Mutating a minibinder against a bacterial nucleotidyl transferase domain protein

The target was a bacterial polymerase nucleotidyl transferase domain-containing protein.

Target sequence: MIPLTSKVTKTLLSYFFLHDNDSLYANEMTRKFDIDKRNLVKKLKELEQETLFKTEKKGNGIYYSVNKKHPLFQEYRKIVLKTYGIENQLREILQRITGIDEAYIIGSYVKDKMDVHSDIDVLVIGDVSIVELHKKISDLQKNISREINVINMDKKEMEKKKKEKDSFVKQVFRDKKIRII

Starting minibinder sequence: MTLDEEFLLRRFRKTLAWYQRVAAAGKPGSEKELARHAIIMIVILETFIERVRERKARERRERSGGSARRRR

Backbone model:
Amino acid sequence: MIPLTSKVTKTLLSYFFLHDNDSLYANEMTRKFDIDKRNLVKKLKELEQETLFKTEKKGNGIYYSVNKKHPLFQEYRKIVLKTYGIENQLREILQRITGIDEAYIIGSYVKDKMDVHSDIDVLVIGDVSIVELHKKISDLQKNISREINVINMDKKEMEKKKKEKDSFVKQVFRDKKIRII
Amino acid sequence: MTLDEEFLLRRFRKTLAWYQRVAAAGKPGSEKELARHAIIMIVILETFIERVRERKARERRERSGGSARRRR
């Protein structure tokens, strides 16, 4: 049983389930996540013992990554991303912005087709401060090491585009999306 | 340049491209959309400048801090 209450473990899982083709060695992780090396190595060993992480020797270093062959990989990924990963992190920052009626993740994230260059696409419906929204999104983007594209319109704009049969709005209503507000 | 600074520049370029397309199309009623994208570009540039300034200040402190520690 993996302890999901550890801050270090939450940080590692949040990153690696969002970057599931990435591999890092311990010294990179200490700098990237600002984690004490002794505590980090302890948690990495625990995750490897549970077969959730795997290792690869490259030159002088050992690289860690998520083990996609773990029987419960998809279940753990879903739990992590929804509970303390990107989906929750988006919800937390957006909940503090006045005027949001609805917000969704759309695009490749929802379709499970992200690659290393894929953005996280977010639709925000509401009359919101553009400055506040984009500042908060830029801070989150930095923290997760993944580009976030935000599309914002109010309800009136959305209804107008719907009547005009705008191709983007039409696709949004047709496709699967993850509601976060 | 950091990864975050690269993300900000890519977002700026995408926003500018969108602005240029909407402005060129000239559709009536697009003024709010154009204004929104202009504000977004300003926010992105301000954020980028802040990140560059923070990075350069950090680099100066690391050079100055190293020299001061040797004297103690």
């Amino acid at each position: 049983m993996i302890p999901l209450t550890s801050k270090v473990t939450k940080t590692l899982l949040s990153y690696f389930f969002l970057h599931d083709n990435d591999s890092l060695y311990a010294n990179e992780m200490t700098r990237k996540f600002d984690i004490d090396k002794r505590n980090l190595v302890k948690k990495l060993k625990e995750l490897e013992q549970e077969t959730l992480f795997k290792t690869e020797k490259k030159g002088n270093g050992i690289y860690y990554s998520v083990n996609k062959k773990h029987p419960l990989f998809q279940e753990y990924r879903k739990i992590v991303l929804k509970t303390y990963g990107i989906e929750n992190q988006l919800r937390e920052i957006l909940q503090r912005i006045t005027g949001i009626d609805e917000a969704y993740i759309i695009g490749s994230y929802v379709k499970d087709k992200m690659d290393v260059h894929s953005d996280i696409d977010v639709l925000v419906i509401g009359d919101v401060s553009i400055v506040e929204l984009h500042k908060k999104i830029s801070d989150l983007q930095k923290n997760i090491s993944r580009e976030i594209n935000v599309i914002n319109m109010d309800k009136k704009e959305m209804e107008k585009k719907k009547k005009e049969k705008d191709s983007f709005v039409k696709q949004v209503f047709r496709d699967k999306k993850i509601r976060i507000i | 340049m950091t990864l975050d600074e690269e993300f900000l520049l890519r977002r700026f370029r995408k926003t500018l491209a969108w602005y240029q397309r909407v402005a060129a199309a000239g559709k009536p009623g697009s003024e709010k959309e154009l204004a929104r994208h202009a504000i977004i570009m300003i926010v992105i540039l301000e954020t980028f400048i802040e990140r560059v300034r923070e990075r350069k200040a950090r680099e100066r402190r690391e050079r100055s801090g190293g020299s001061a520690r040797r004297r103690r």

All structures and binding effects described here were computed, and none was measured in an experiment.

The first candidate, F7Y/L8F/R10M in the binder's first helix, was predicted to weaken binding greatly. In the starting design, Phe7 lay against the target's Gln141, Ser145, Arg146 and Glu147, Leu8 grazed the target, and Arg10 formed a salt bridge with Glu147. The mutant could not be placed reliably on the target, and the loss could not be assigned to any one mutation.

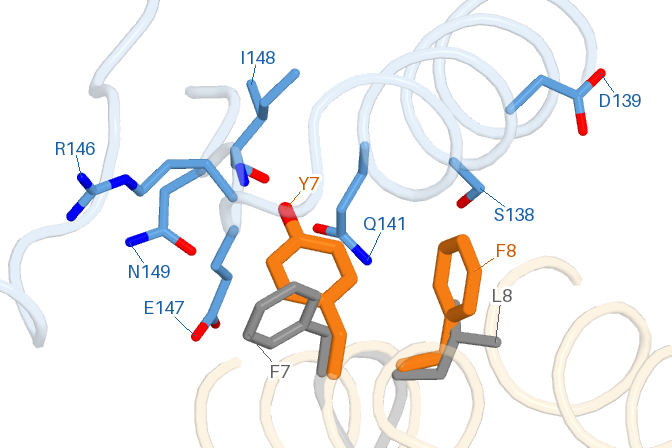
F7Y and L8F overlaid on the earlier pose near target Ser138, Gln141 and Glu147, with old side chains in gray, new ones in orange and target residues in blue. Dashes in these pictures mark polar contacts in a single prediction; only those that persist from model to model count as bonds in the text.

R10S, also made on the starting design, gave a large predicted loss. Serine is short and neutral, so it could not replace the arginine's salt bridge with target Glu147, and no dependable pose emerged. That suggested the charge pair helped anchor the first helix.

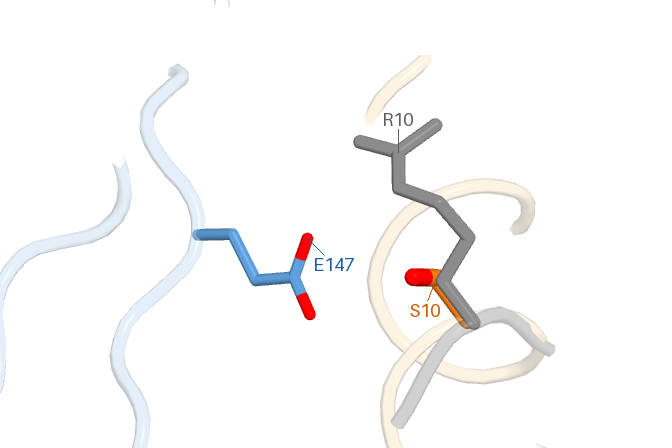
R10S overlaid on the earlier pose beside target Glu147.

F7L left predicted binding about the same. Leucine kept the ring's contacts with target Gln141, Ser145 and Arg146 and gave up the one with Glu147. A smaller hydrophobic side chain apparently covered enough of this surface, but the starting design remained the current lead.

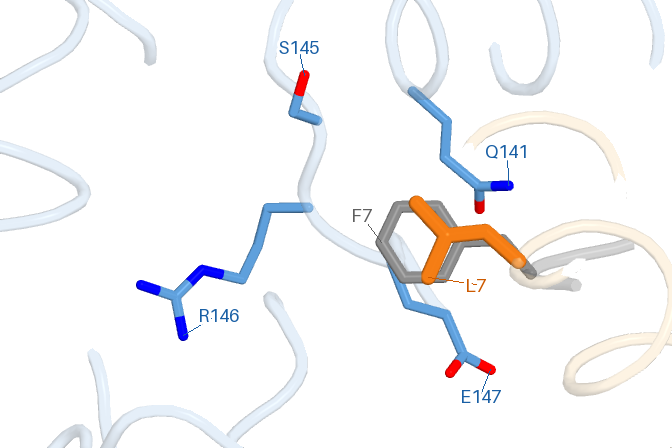
F7L with target Gln141, Ser145, Arg146 and Glu147.

In the binder's second helix, V43M was predicted to weaken binding. Methionine rested on target Val131 and His134 just as valine had, and binder Lys32 even gained a salt bridge with target Asp127. The contacts did not explain the loss, though a long, flexible side chain may have fitted less well than a compact one.

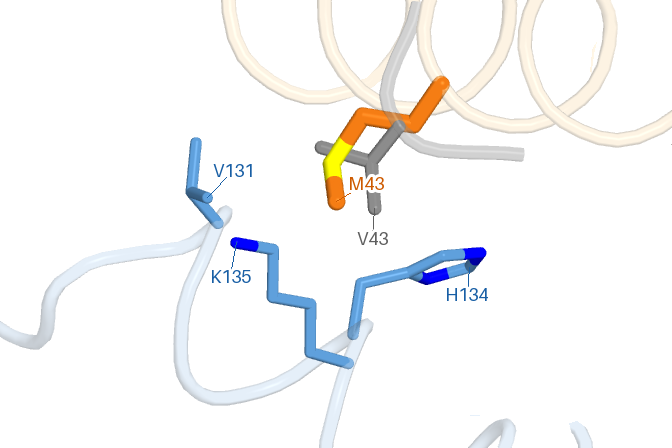
V43M with target Val131, His134 and Lys135.

F12Y, which added a hydroxyl to a ring in the first helix, produced a large predicted gain. Neither phenylalanine nor tyrosine made lasting contact with the target, so the interface offered no direct explanation. An effect on the binder's own fold was one possibility. This candidate became the current lead, and Tyr12 was carried forward.

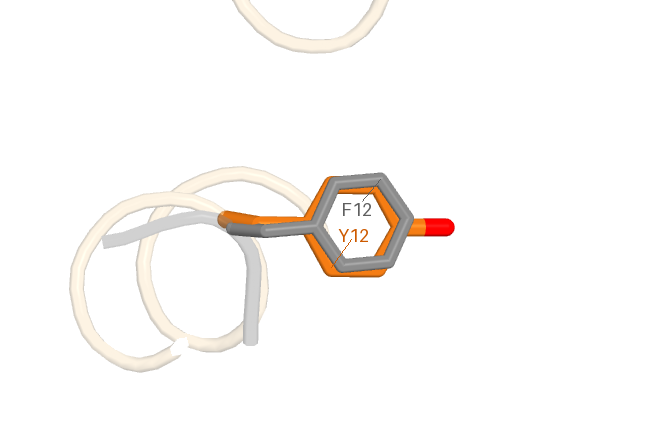
F12Y, with no target residue close enough to be drawn.

On that background, V43L was predicted to weaken binding sharply. Valine had sat against target Val131 and His134, whereas the leucine version found no convincing position on the target. Leucine and methionine are both hydrophobic and both longer than valine, so their results together pointed to limited room at this site.

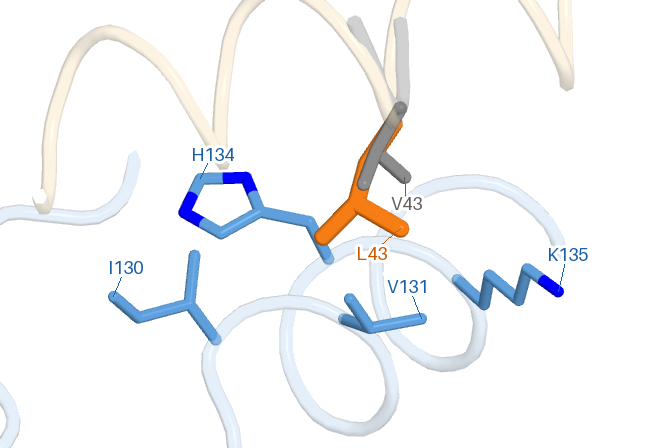
V43L overlaid on the earlier pose near target Ile130, Val131, His134 and Lys135.

D4H/F7Y/R10G changed the first helix and brought a large predicted loss. In the current lead, Asp4 hydrogen-bonded to target Gln141, Phe7 covered the adjoining target loop, and Arg10 paired with target Asp119 and Glu147. The mutant's placement was uncertain. Losing the arginine was a plausible cause, given R10S, and glycine tends to destabilize helices, but the other mutations could also have contributed.

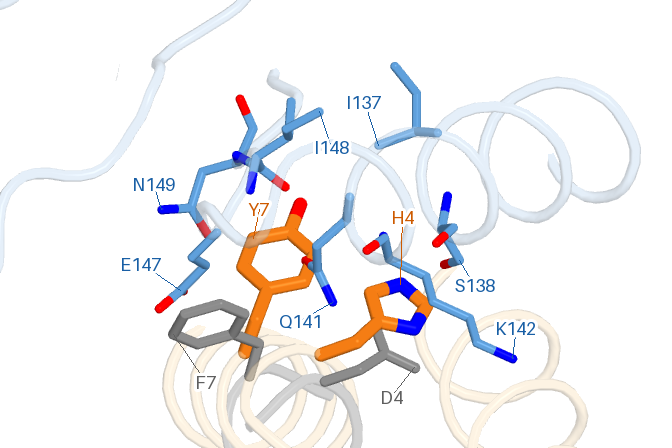
D4H and F7Y overlaid on the earlier pose near target Gln141, Lys142 and Glu147.

With F7R, predicted binding fell steeply. Arginine still lay along target Gln141, Ser145 and Arg146 and added a hydrogen bond to the Ser145 backbone, but it lost contact with Glu147. Hydrogen bonds also vanished between binder Asp4 and target Gln141, and between binder Arg11 and the backbone of target Ile148. A charged group here seemed to unsettle its neighbors in a way that leucine had not.

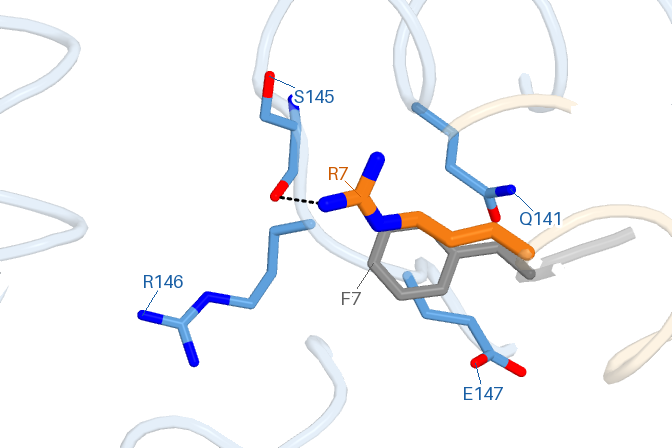
F7R with target Gln141, Ser145, Arg146 and Glu147.

R51K, in the second helix, resulted in a large predicted loss. Arg51 had formed a salt bridge with target Asp139 while leaning against the similarly charged target Lys142. Lysine kept the positive charge, yet the complex was no longer modelled with confidence. The site may have needed arginine's longer reach or its broad, flat guanidinium group.

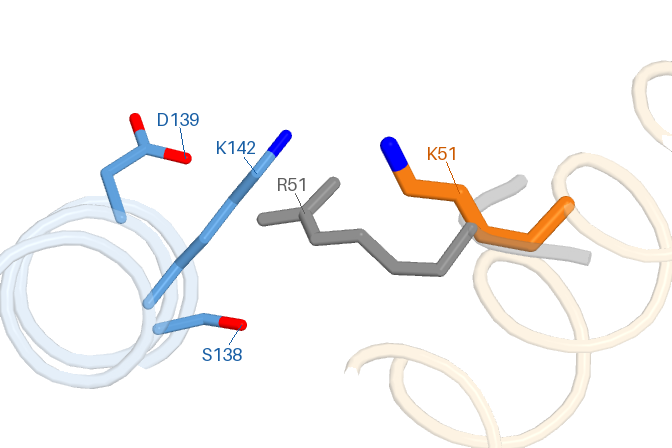
R51K with target Ser138, Asp139 and Lys142.

The next candidate, E33R/R36K/I39H in the same helix, was predicted to weaken binding severely. Binder Glu33 had paired with target Lys161, and Ile39 had touched target Ile130. Between them, Arg36 had reached target Ile130, Asn152 and Glu157. The mutations reversed a charge, shortened a basic side chain and made a hydrophobic position polar. No reliable pose remained, and any of these changes could have been responsible.

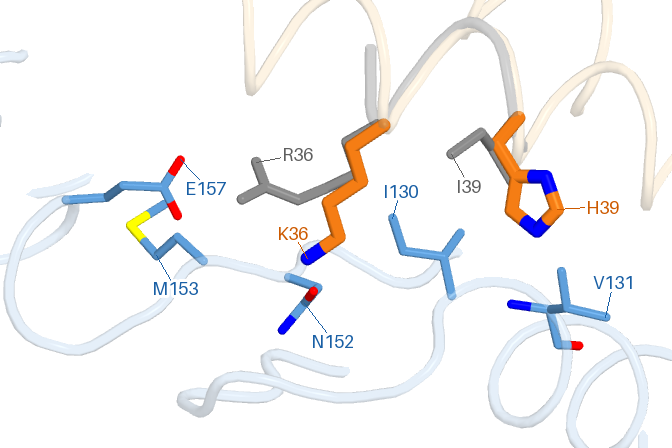
R36K and I39H overlaid on the earlier pose near target Ile130, Asn152 and Glu157.

I40T, also in the second helix, was predicted to strengthen binding. Isoleucine had rested against target Ile130 and His134. Threonine let go of Ile130 but stayed against His134 and hydrogen-bonded to it, which suggested that a small polar side chain suited the histidine ring. Binder Lys32 also gained a salt bridge with target Asp127, and binder Arg36 a further hydrogen bond to target Asn152. The current lead now carried F12Y/I40T.

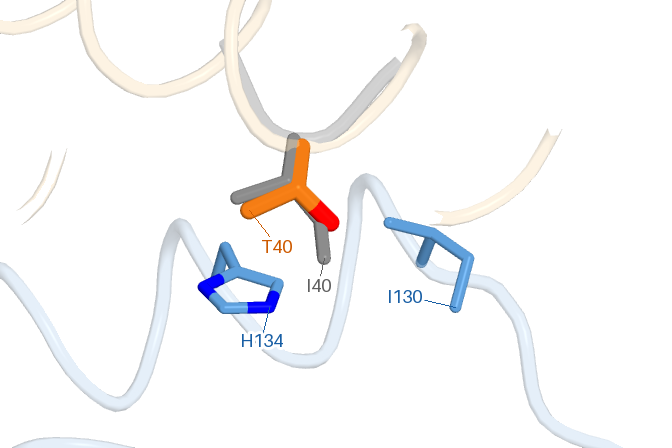
I40T with target Ile130 and His134.

F7M made no appreciable difference to predicted binding. Methionine matched the ring's contacts with target Gln141, Ser145, Arg146 and Glu147, although binder Asp4 lost its hydrogen bond to Gln141. As with leucine, the position seemed to need hydrophobic bulk more than an aromatic ring. Phe7 was retained.

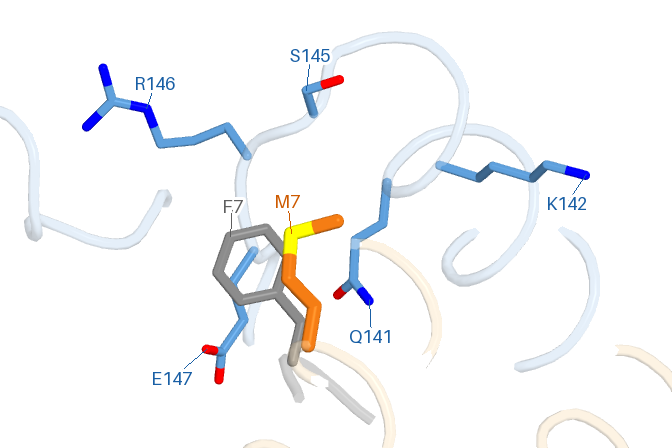
F7M with target Gln141, Ser145, Arg146 and Glu147.

For R36N, the prediction was a large loss. Arginine had stretched across target Ile130 and Asn152, hydrogen-bonded to the backbone and side chain of Asn152, and formed a salt bridge with Glu157. Asparagine kept only the Ile130 contact, and binder Thr40 lost its hydrogen bond to target His134. A short, neutral side chain probably could not span this patch or satisfy its negative charge.

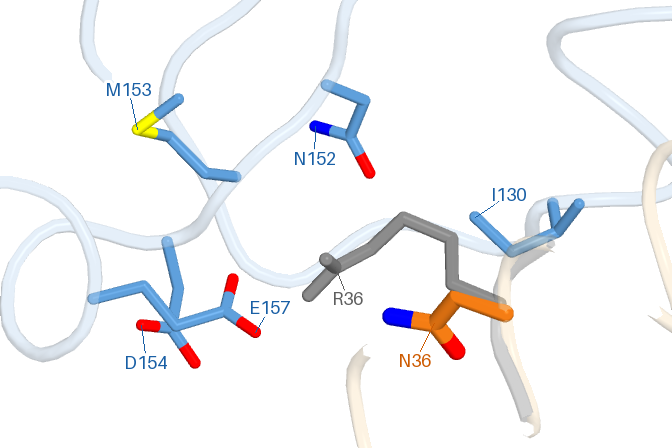
R36N with target Ile130, Asn152 and Glu157.

S30D, near the start of the second helix, left predicted binding essentially unchanged. Serine had no steady partner on the target, while aspartate formed a salt bridge with target Lys160, and binder Arg10 picked one up with target Asp119. Charge pairs at an interface's edge often barely repay the cost of shedding water, which may have been the case here. The mutation was not kept.

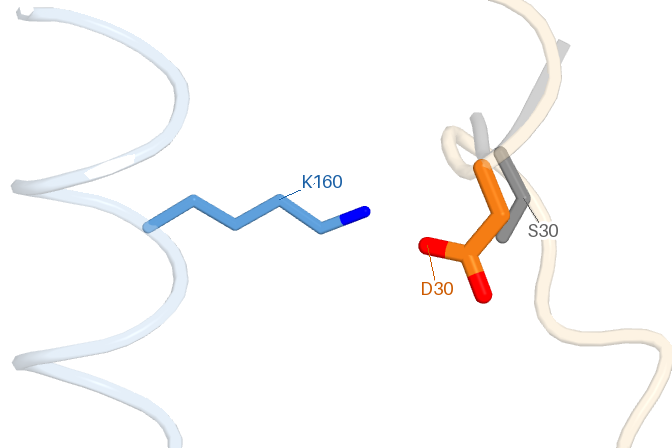
S30D beside target Lys160.

D4Y, near the start of the first helix, was predicted to weaken binding greatly. Aspartate had hydrogen-bonded to target Gln141 and nestled against Lys142, but with tyrosine the binder had no well-defined placement. A small acidic group likely suited this spot beside a lysine better than a bulky, neutral ring.

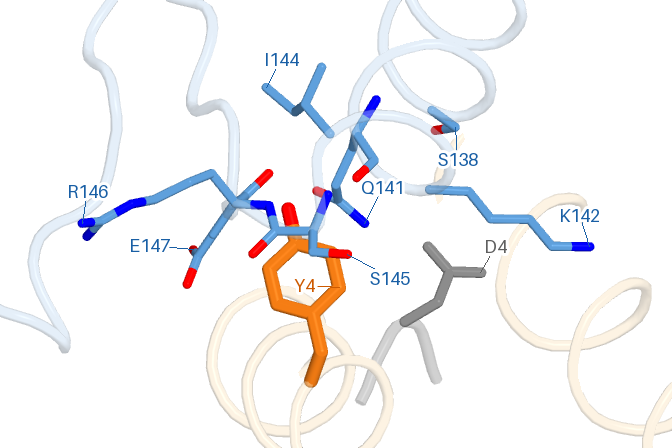
D4Y overlaid on the earlier pose near target Gln141, Lys142 and Ser145.

I42A/I44L/T47V, all in the second helix, gave a predicted gain and became the current lead. Position 42 made no consistent target contact before or after. Leu44 brushed target His134 and Ser138, where isoleucine had made no steady contact, and Val47 kept threonine's light touch on Ser138 while also grazing target Lys135. These faint contacts explained little. Better helix stability or packing was possible, but no single mutation could be credited.

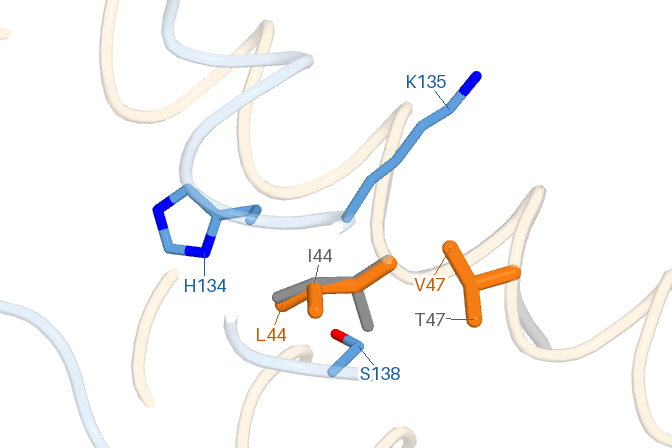
I44L and T47V with target His134, Lys135 and Ser138.

The best design overall carried F12Y/I40T/I42A/I44L/T47V. It was predicted to bind far better than the starting design, and its interface was modelled with confidence.

Final minibinder sequence: MTLDEEFLLRRYRKTLAWYQRVAAAGKPGSEKELARHAITMAVLLEVFIERVRERKARERRERSGGSARRRR

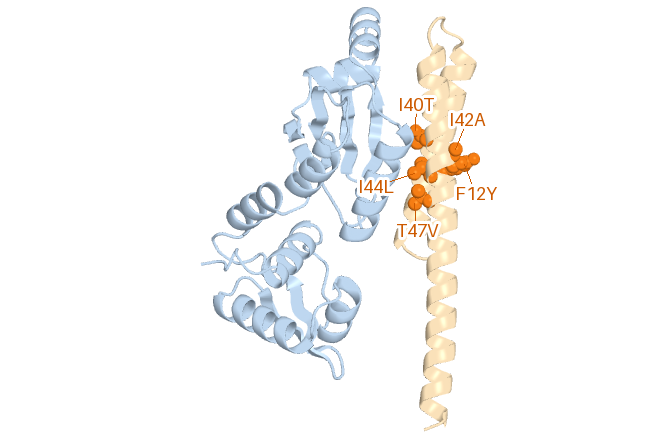
The whole final complex, with the target in pale blue, the binder in pale orange and the side chains that differ from the start as orange spheres.

The predictions favored a binder that met this target with well-placed charges around a few hydrophobic contacts. On the first helix, that meant a small acidic Asp4 by target Gln141 and Lys142, and a basic Arg10 facing target Glu147. Position 7 called for a hydrophobic side chain, with phenylalanine, leucine and methionine about equal. Binder Arg11 hydrogen-bonded to target His134, Ser138 and Gln141, and binder Lys14 paired with target Asp119 and Glu147, though neither was varied.

On the second helix, the predictions favored Arg36 reaching target Asn152 and Glu157, Arg51 pairing with target Asp139, a small polar Thr40 at target His134, and a compact Val43 against target Val131. Binder Lys32 and Glu33 supplied further salt bridges and Ile39 covered target Ile130, but none was tested alone. Tyr12 and the combination of Ala42, Leu44 and Val47 were also preferred, despite little or no target contact. The changes to avoid, by these predictions, were replacing the arginines at 10, 36 or 51, putting arginine at 7 or a large ring at 4, and lengthening the side chain at 43.